# Redesigning a minibinder against a Clostridium transposase protein

The target was the transposase InsH N-terminal domain-containing protein from Clostridium.

Target sequence: MLKNWSSHADYQQFIISTLSCFYKSFPKKIIELEPSISKLYCLDLDILGEILKPYYSTIGRPATLQPEIFRSFSLMLFQKETSITNWVKKIHANELFATCIGCNINNAPSLGAHYDFISRLWLSNLSTDRSKLKENIFI

Starting binder sequence: MKKSSLYKLAFIFFYLFKLMLIKIIKKSDDDDDDDDDDDDDDLKKAIIEYIADVIDFFRLIVNQ

The predicted pose of the binder on its target:
Amino acid sequence: MLKNWSSHADYQQFIISTLSCFYKSFPKKIIELEPSISKLYCLDLDILGEILKPYYSTIGRPATLQPEIFRSFSLMLFQKETSITNWVKKIHANELFATCIGCNINNAPSLGAHYDFISRLWLSNLSTDRSKLKENIFI
Amino acid sequence: MKKSSLYKLAFIFFYLFKLMLIKIIKKSDDDDDDDDDDDDDDLKKAIIEYIADVIDFFRLIVNQ
């Protein structure tokens, strides 16, 4: 079940306060990431939370950190990383990447959580039209 | 190979962005006029930029 959706406003506040601390230590890395950080900062994911609710079970294991996983995949795309395994290693080893997705490095989503995001949405009603069409043909 | 998961991810992102745009447009139609809501335009622009980046990433996957 979809649980504890972190709001866009909370994410924006987290980014501003945390990156201010990093800028003193790693100004070149932040400058290199600025286009990606800007895109993550500007996309309001709160509407996505409402869209995702029907695709998550109302019972069973909680699905937490979903906006963070969405940002993680977004940043992976922006960084042109084509290995999900390598990407997850990077966000667990790089405090700046973990911050960009909205997490402390110690609470960044696992590799399993990343694949669960893909599997849940791929096997959900996102492909329902094809499944419903096949089922209707047999009736 | 892990390319099949990347193709699934690209499809998921395109579909989610489509649903987000539909919801924004539907909201605008219910509120007399879309010219009065600059925040919805900013969100549309952000989504369009994300869609462009997903297209570029898809090209990267195909060319590997």
């Amino acid at each position: 079940m979809l649980k504890n959706w972190s709001s866009h406003a909370d994410y924006q506040q987290f980014i501003i306060s945390t990156l201010s601390c990093f800028y003193k230590s790693f100004p070149k890395k932040i400058i290199e990431l600025e286009p990606s950080i800007s895109k993550l900062y500007c996309l309001d994911l709160d509407i996505l939370g409402e869209i995702l609710k029907p695709y998550y079970s109302t019972i069973g294991r909680p699905a937490t950190l979903q906006p963070e996983i969405f940002r993680s995949f977004s940043l992976m795309l922006f960084q042109k990383e084509t290995s999900i395994t390598n990407w997850v290693k990077k966000i667990h080893a790089n405090e700046l990447f973990a911050t960009c997705i909205g997490c402390n490095i110690n609470n960044a989503p696992s590799l399993g959580a990343h694949y669960d995001f893909i599997s849940r949405l791929w096997l959900s009603n996102l492909s329902t039209d094809r499944s419903k069409l096949k089922e209707n043909i047999f009736i | 190979m892990k390319k099949s998961s990347l193709y699934k991810l690209a499809f998921i992102f395109f579909y989610l962005f489509k649903l987000m745009l539909i919801k924004i447009i539907k909201k605008s139609d219910d509120d007399d006029d879309d010219d009065d809501d600059d925040d919805d335009d900013d969100l549309k622009k952000a989504i369009i930029e994300y869609i462009a980046d997903v297209i570029d990433f898809f090209r990267l996957i195909v060319n590997q």

All structures and binding effects were predicted by computation, and none was measured experimentally.

## Aromatic contacts on the two binder helices

The first trial introduced Lys8Gln/Phe11Lys/Leu60Phe into the starting design, which served as the template, the best design so far. On helix 1, Lys8 had touched target Ile118 and Trp122, and Phe11 also met Trp122; on helix 2, Leu60 lay against target Lys80 and Thr82. The variant ranked lower and was dropped. Lys11 and Phe60 kept the old partners, but Gln8 lost Ile118 and binder Val54 lost target Leu77. Thinner nonpolar packing may have been the cause.

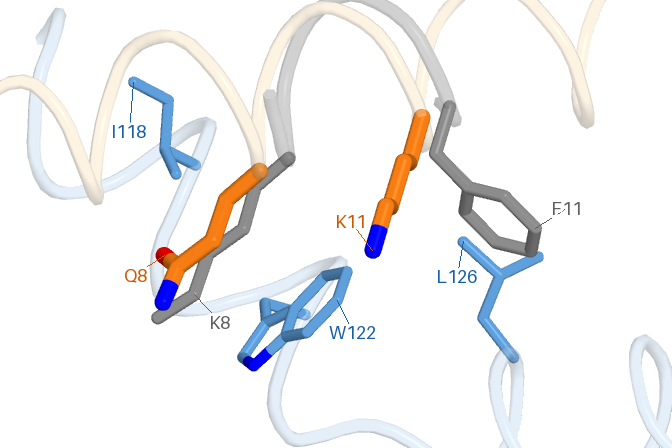
Phe11Lys and Lys8Gln near target Ile118, Trp122 and Leu126, with old side chains gray, new ones orange and target residues blue. Only one of the repeated predictions is pictured each time, with dashes for its possible hydrogen bonds; a bond that most other predictions lack is treated as absent in the text.

Phe13Pro/Asp53Glu changed a helix 1 ring nestled among target Phe70, Phe73, Ser74 and Leu77, and a helix 2 aspartate that formed a salt bridge with target Lys39 and touched Phe78. Predicted affinity was far lower, and no reliable complex emerged. Proline lacks the backbone hydrogen needed for helical bonding, so it plausibly distorted the helix as well as removing the ring.

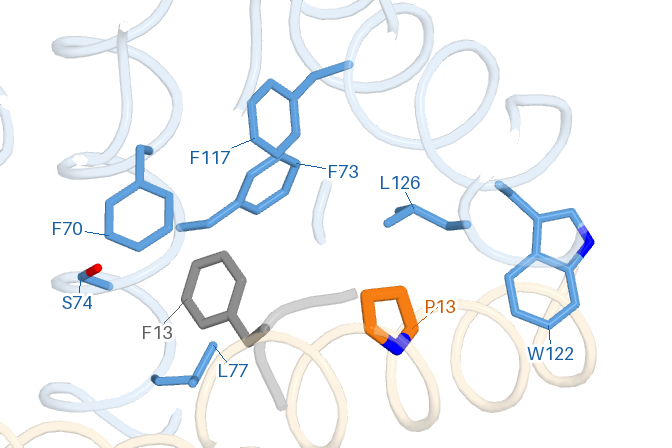
Phe13Pro overlaid on the template's pose, with target Phe70, Phe73, Ser74 and Leu77.

Val54Pro/Phe57Trp altered helix 2, where both residues touched target Leu77 and Phe57 also reached Lys80, Glu81 and Thr82. This design ranked far lower. Pro54 still met Leu77, while Trp57 hydrogen-bonded to the Glu81 backbone but left Thr82. Binder Leu6, Ile12 and Leu43 also lost contacts. Helix strain from proline may have compounded an awkward fit of the larger ring.

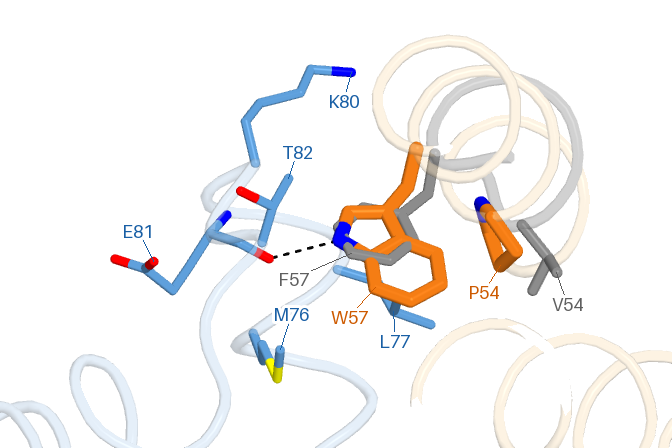
Phe57Trp and Val54Pro beside target Leu77, Lys80, Glu81 and Thr82.

The next trial combined Met20Leu/Ile47Phe/Phe57Trp. Binder Met20 had rested on target Ile47, Leu48 and Ile51, binder Ile47 grazed target Leu43, and Phe57 occupied the patch from target Leu77 to Thr82. Predicted binding was reduced. Leu20 and Phe47 kept the same neighbours, and Trp57 reached target Met76 and the Glu81 backbone but again left Thr82. Despite gains elsewhere, the same losses recurred at binder Leu6, Ile12 and Leu43, suggesting that tryptophan disturbed the fit, although it was not tested alone.

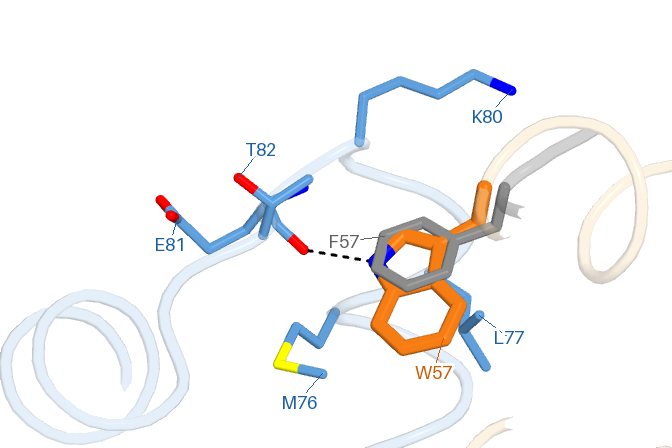
Phe57Trp with target Met76, Leu77, Lys80, Glu81 and Thr82.

Glu49Gln/Phe57Tyr put a different ring on that patch and neutralized a glutamate that only brushed target Lys39. Predicted binding was essentially unchanged, so the template stayed. Gln49 remained peripheral, and Tyr57 retained the phenylalanine's partners while hydrogen-bonding to the target Glu81 backbone. That bond may merely have replaced one to water.

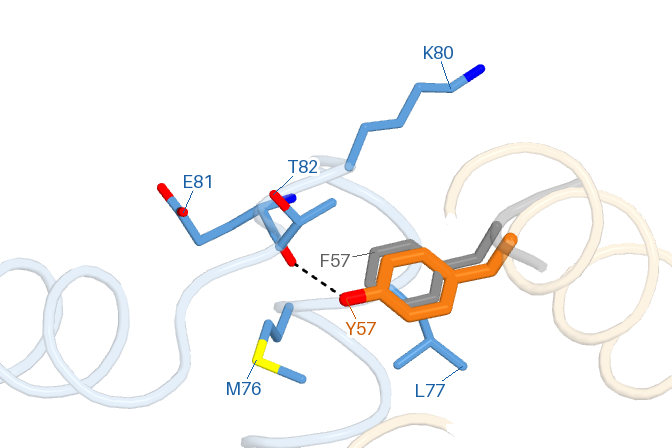
Phe57Tyr among target Leu77, Lys80, Glu81 and Thr82.

## The nonpolar face of helix 1

Leu6Val/Phe17Asp replaced a leucine touching target Thr82 and Ile84 and a ring touching target Phe70. Predicted affinity was much lower, and the binder could not be placed with confidence. A likely cause was the cost of stripping water from a charged aspartate beside Phe70, though the shorter valine could have contributed.

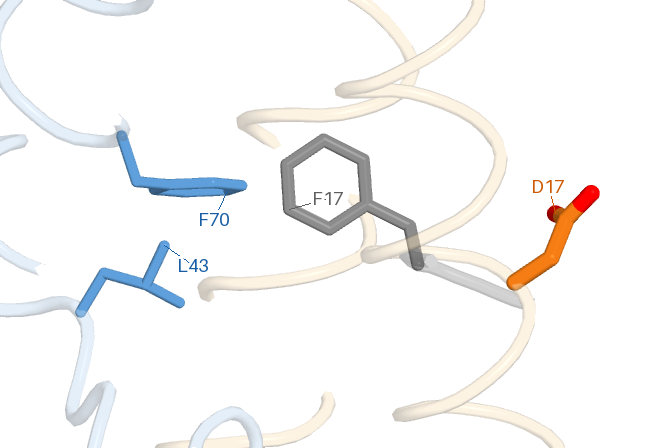
Phe17Asp overlaid on the template's pose, near target Leu43 and Phe70.

Ile12Leu/Phe13Tyr/Lys23Leu ran along the same helix. Ile12 had contacted target Ile118, Leu121, Trp122 and Leu126, Phe13 filled its site by target Phe70, and Lys23 met target Ile47 and Ile51. The result ranked lower. The binder shifted: Leu12 now met target Phe73, Phe117 and Ile118, Tyr13 hydrogen-bonded to the Phe73 and Leu77 backbones, and Leu23 exchanged Ile51 for Leu48. Binder Leu6 lost its partners. Accommodating the tyrosine hydroxyl may have driven the rearrangement.

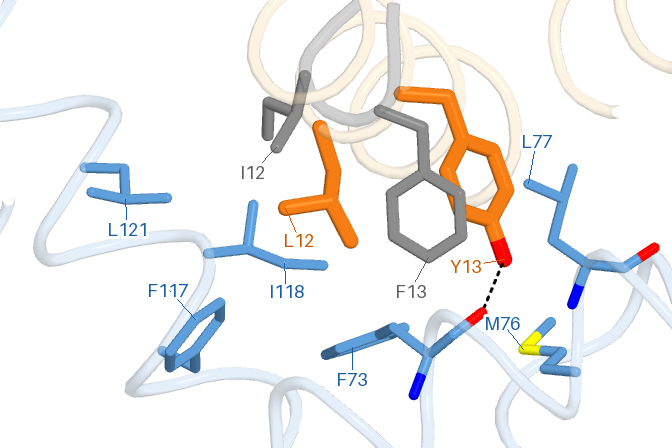
Phe13Tyr and Ile12Leu near target Phe73, Leu77, Phe117 and Ile118, with the old binder overlaid on the new pose.

Phe13Trp/Leu16Ile/Asp53Glu enlarged that same ring, reshaped a leucine touching target Leu48 and Leu52, and lengthened the acid paired with target Lys39. Predicted binding was reduced. Trp13 lost target Ser74, whereas Ile16 added Phe70 and Glu53 added Leu77 and a salt bridge with Lys80. The contacts did not readily explain the decline; the bulk of tryptophan or the weaker helix preference of isoleucine might have mattered.

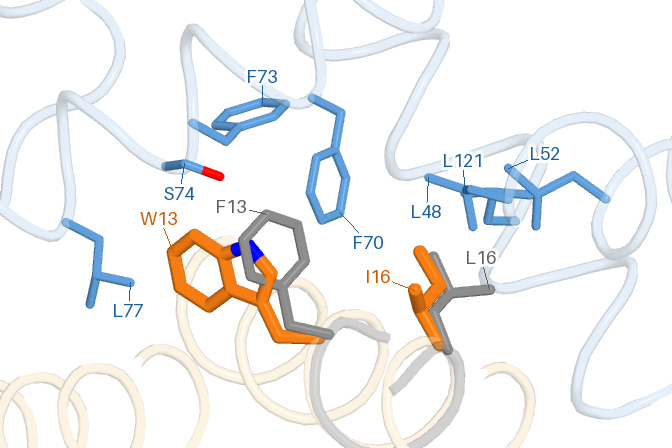
Phe13Trp and Leu16Ile with target Leu48, Leu52, Phe70, Phe73 and Ser74.

## The target surface around Lys39

In Leu6Val/Leu19Gly/Tyr50Arg, the old Leu6 had touched target Thr82 and Ile84, and Leu19 target Ile51. Tyr50 had lain against target Lys39, Leu43 and Phe78, hydrogen-bonding to the Lys39 backbone. The variant ranked far lower, with no dependable pose. Glycine removed a side chain and probably loosened helix 1, while arginine may have brought an unwelcome positive charge near Lys39.

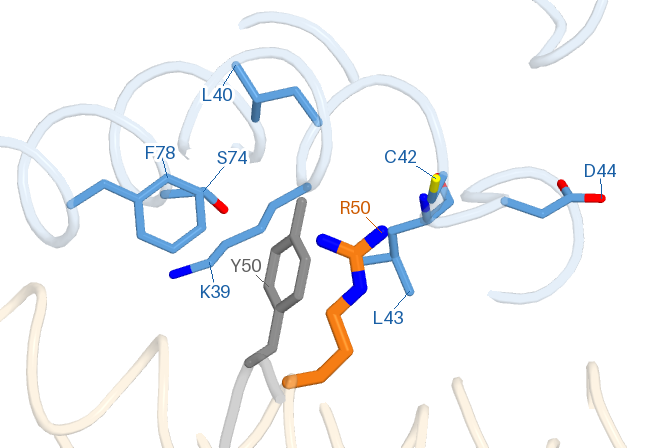
Tyr50Arg overlaid on the template's pose, with target Lys39, Leu43 and Phe78.

Asp39Tyr/Ala46Leu changed helix 2, where Asp39 had no consistent partner and Ala46 touched only target Leu43. Predicted affinity was higher, and this design became the template. Tyr39 hydrogen-bonded to target Asp44, and Leu46 spread across target Lys39, Cys42 and Leu43. Binder Leu16 gained target Phe70, while binder Leu43 lost its packing against Asp44. Leucine probably filled space that alanine had left open, and removing an acid near Asp44 may have eased repulsion. The trial could not separate these effects.

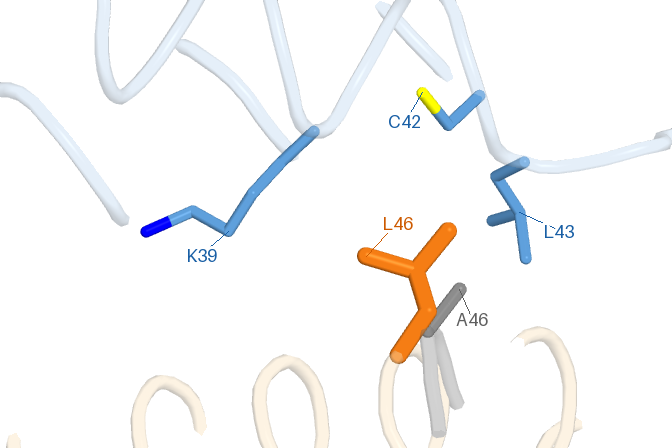
Ala46Leu against target Lys39, Cys42 and Leu43.

## The middle of helix 1 and its flanks

On the new template, Phe13Met/Tyr15Phe replaced the ring by target Phe70 and a tyrosine that touched target Leu126 and Leu133 and hydrogen-bonded to Asp129. The design ranked about the same and was not adopted. Met13 kept target Phe70, Phe73 and Ser74 but lost Leu77, and Phe15 kept only Leu133. Flexible, nonpolar methionine seemed an adequate substitute, and the Asp129 bond appeared dispensable.

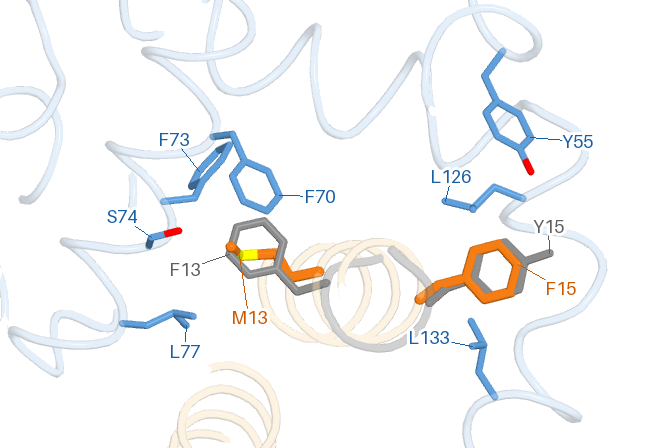
Phe13Met and Tyr15Phe with target Phe70, Phe73, Leu77, Leu126 and Leu133.

Leu6Phe/Leu16Asp/Val54Thr followed. Leu6 had met target Thr82 and Ile84, Leu16 sat among target Leu48, Leu52 and Phe70, and Val54 touched target Leu77. Predicted binding was sharply reduced, leaving no trustworthy arrangement to inspect. Burying a charge in the nonpolar surroundings of position 16 was the most plausible cause, although the other substitutions were not cleared.

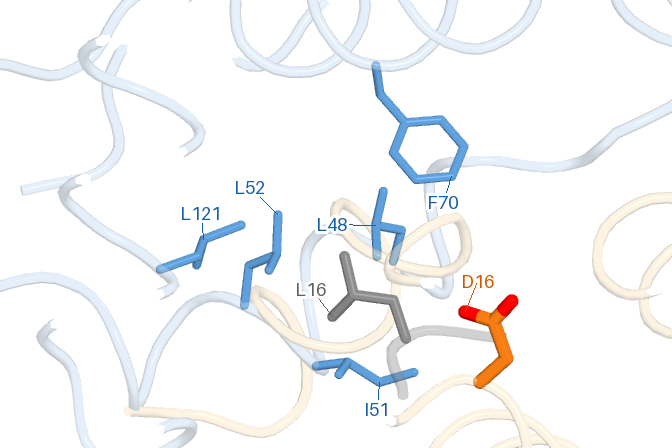
Leu16Asp overlaid on the template's pose, among target Leu48, Leu52 and Phe70.

Tyr15Phe/Phe17Leu/Leu43Gln removed the hydroxyl bonded to target Asp129, shrank a residue touching target Phe70, and replaced a helix 2 leucine that only skimmed target Cys42, Leu43, Asp44 and Ile47. Predicted binding was improved, and all three substitutions entered the template. Gln43 lay against Asp44 and hydrogen-bonded to the Cys42 and Asp44 backbones. Phe15 moved to target Tyr55 and Asn125, Leu17 scarcely reached Phe70, and binder Met20 gained target Leu43. An amide probably suited the exposed backbone better than leucine had, but no variant isolated its contribution.

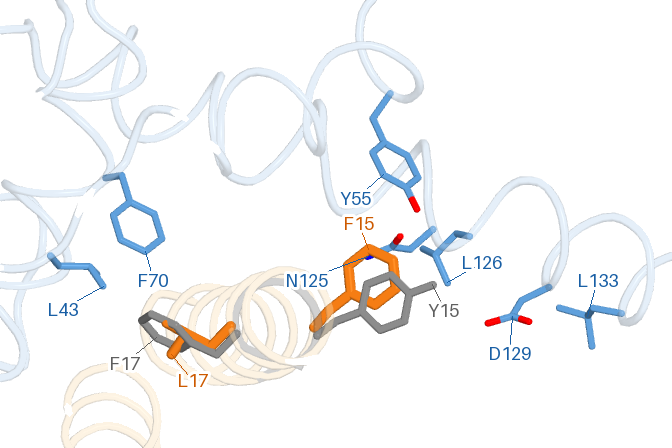
Tyr15Phe and Phe17Leu with target Tyr55, Phe70, Asn125 and Asp129.

## Contacts around target Phe73 and Thr82

Lys2Asp/Leu9Met changed a lysine that grazed target Thr85 and a leucine between target Phe73 and Ile118. Predicted affinity was about the same, and the template was retained. Asp2 had no lasting contact, while Met9 kept the old partners and added target Leu77. Nonpolar chains of similar size apparently served equally well at position 9.

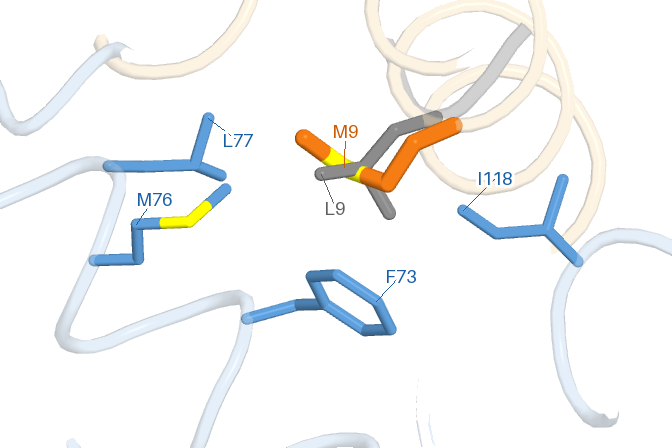
Leu9Met beside target Phe73, Met76, Leu77 and Ile118.

Phe13Met/Phe14Tyr/Phe57Tyr involved the ring by target Phe70 and Phe73, a neighbour without a regular partner, and the ring now touching target Leu77 and Thr82. Predicted binding was practically unchanged, and none was carried forward. Met13 again lost Leu77, Tyr14 reached target Leu133, and Tyr57 added Lys80 and Glu81, including the backbone hydrogen bond. These gains may have been too exposed to solvent to matter much.

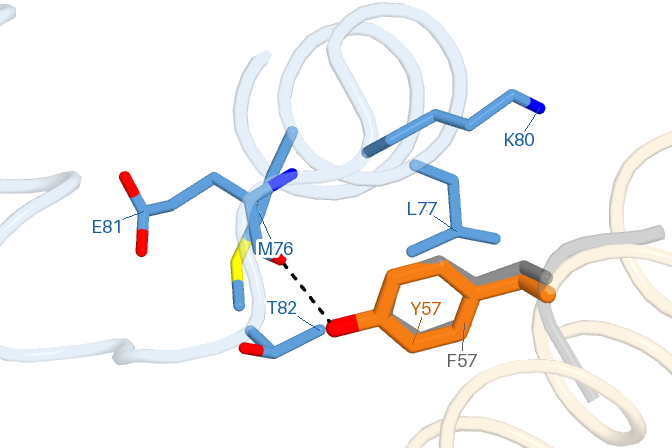
Phe57Tyr next to target Leu77, Lys80, Glu81 and Thr82.

Next came Ile12Gln/Phe13Asp/Phe15Trp. Ile12 had contacted target Ile118, Leu121 and Trp122, Phe13 the site around target Phe70, and Phe15 target Tyr55 and Asn125. The design ranked far lower, and its placement was uncertain. Adjacent polar and charged side chains probably could not make up for lost hydration against so hydrophobic a surface.

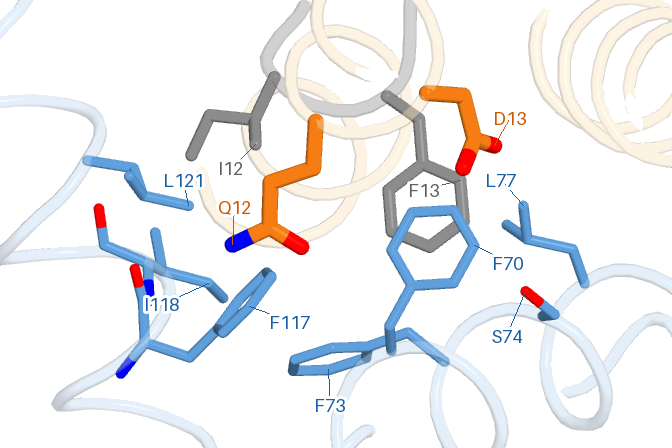
Phe13Asp and Ile12Gln overlaid on the template's pose, with target Phe70, Phe73, Ile118 and Leu121.

Lys8Gln/Phe13Met/Val54Ala replaced the lysine on target Ile118 and Trp122, the ring by target Phe70, and a valine now only just reaching target Leu77. The ranking was effectively unchanged, so the template stood. Gln8 lost Ile118, Met13 retained all the ring's partners, and Ala54 remained marginal. New contacts from binder Leu9, Leu16 and Leu17 may have offset any loss.

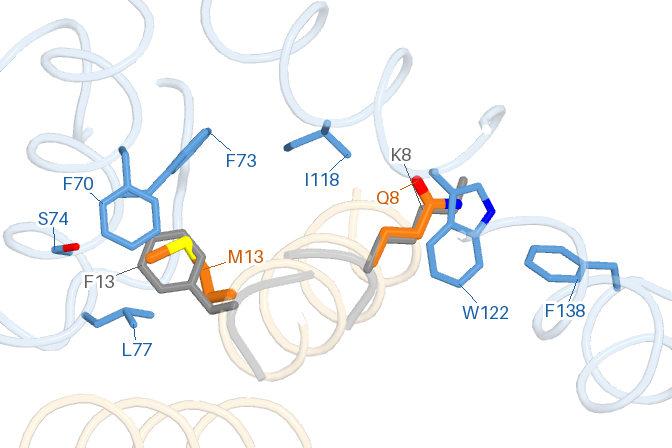
Phe13Met and Lys8Gln with target Phe70, Phe73, Leu77, Ile118 and Trp122.

In Leu6Gln/Asp53Asn/Leu60Val, the original Leu6 touched target Thr82 and Ile84, Asp53 paired with target Lys39 beside Phe78, and Leu60 met target Lys80 and Thr82. Predicted affinity was similar, and the substitutions were not kept. Gln6 traded its packing for a hydrogen bond to the Thr82 backbone, Asn53 kept Phe78 without the salt bridge, and Val60 hardly reached Thr82. These edge interactions, including the salt bridge, seemed individually modest or replaceable.

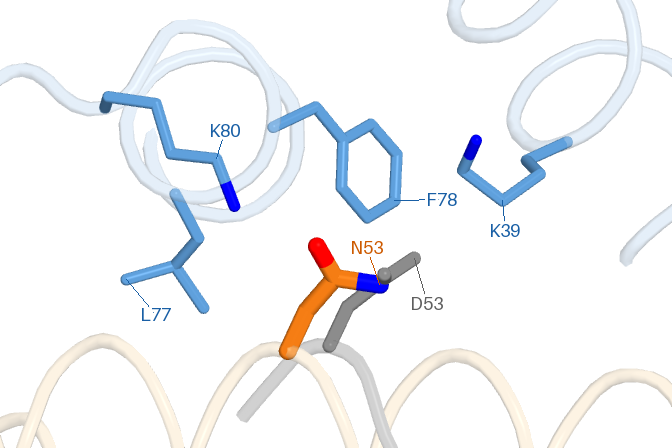
Asp53Asn near target Lys39, Leu77, Phe78 and Lys80.

## The interface as a whole

The best design carried Tyr15Phe/Phe17Leu/Asp39Tyr/Leu43Gln/Ala46Leu. It ranked higher than the starting binder, and its interface was predicted with confidence.

Final binder sequence: MKKSSLYKLAFIFFFLLKLMLIKIIKKSDDDDDDDDDDYDDDQKKLIIEYIADVIDFFRLIVNQ

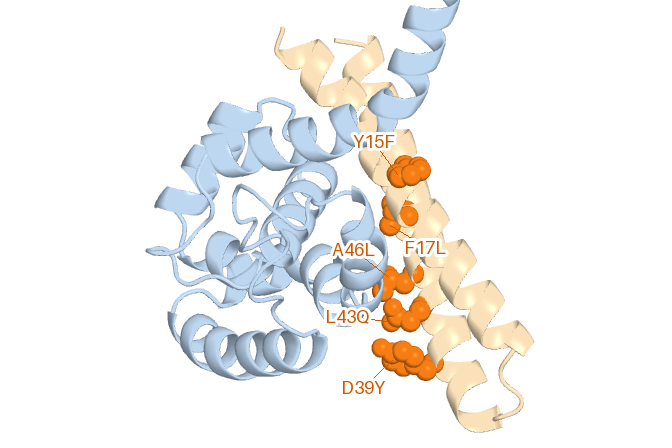
The final complex, with the target pale blue, the binder pale orange and side chains that differ from the start as orange spheres.

The predictions favored a continuous nonpolar face on helix 1. Binder Leu9, Ile12, Phe13, Leu16, Leu19 and Met20 covered the target from Ile118 and Trp122, through Phe73 and Phe70, to Leu48 and Ile51. Position 13 accepted phenylalanine or methionine, whereas designs containing tyrosine or tryptophan there ranked lower.

On helix 2, the favored designs kept Tyr50 near target Lys39 and Phe78, with phenylalanine or tyrosine at position 57. The gains came in combinations that placed leucine at 46 and hydrogen-bonding side chains, Tyr39 and Gln43, beside target Cys42 to Asp44. Binder positions 6, 53 and 60 tolerated some change.

The predictions argued against proline or glycine within the helices, aspartate at 13, 16 or 17, arginine at 50 and tryptophan at 57, although each was tested only alongside other substitutions. Extra contacts alone did not ensure higher predicted affinity: the favored binder preserved its hydrophobic core and offered polar groups where the target had polar partners.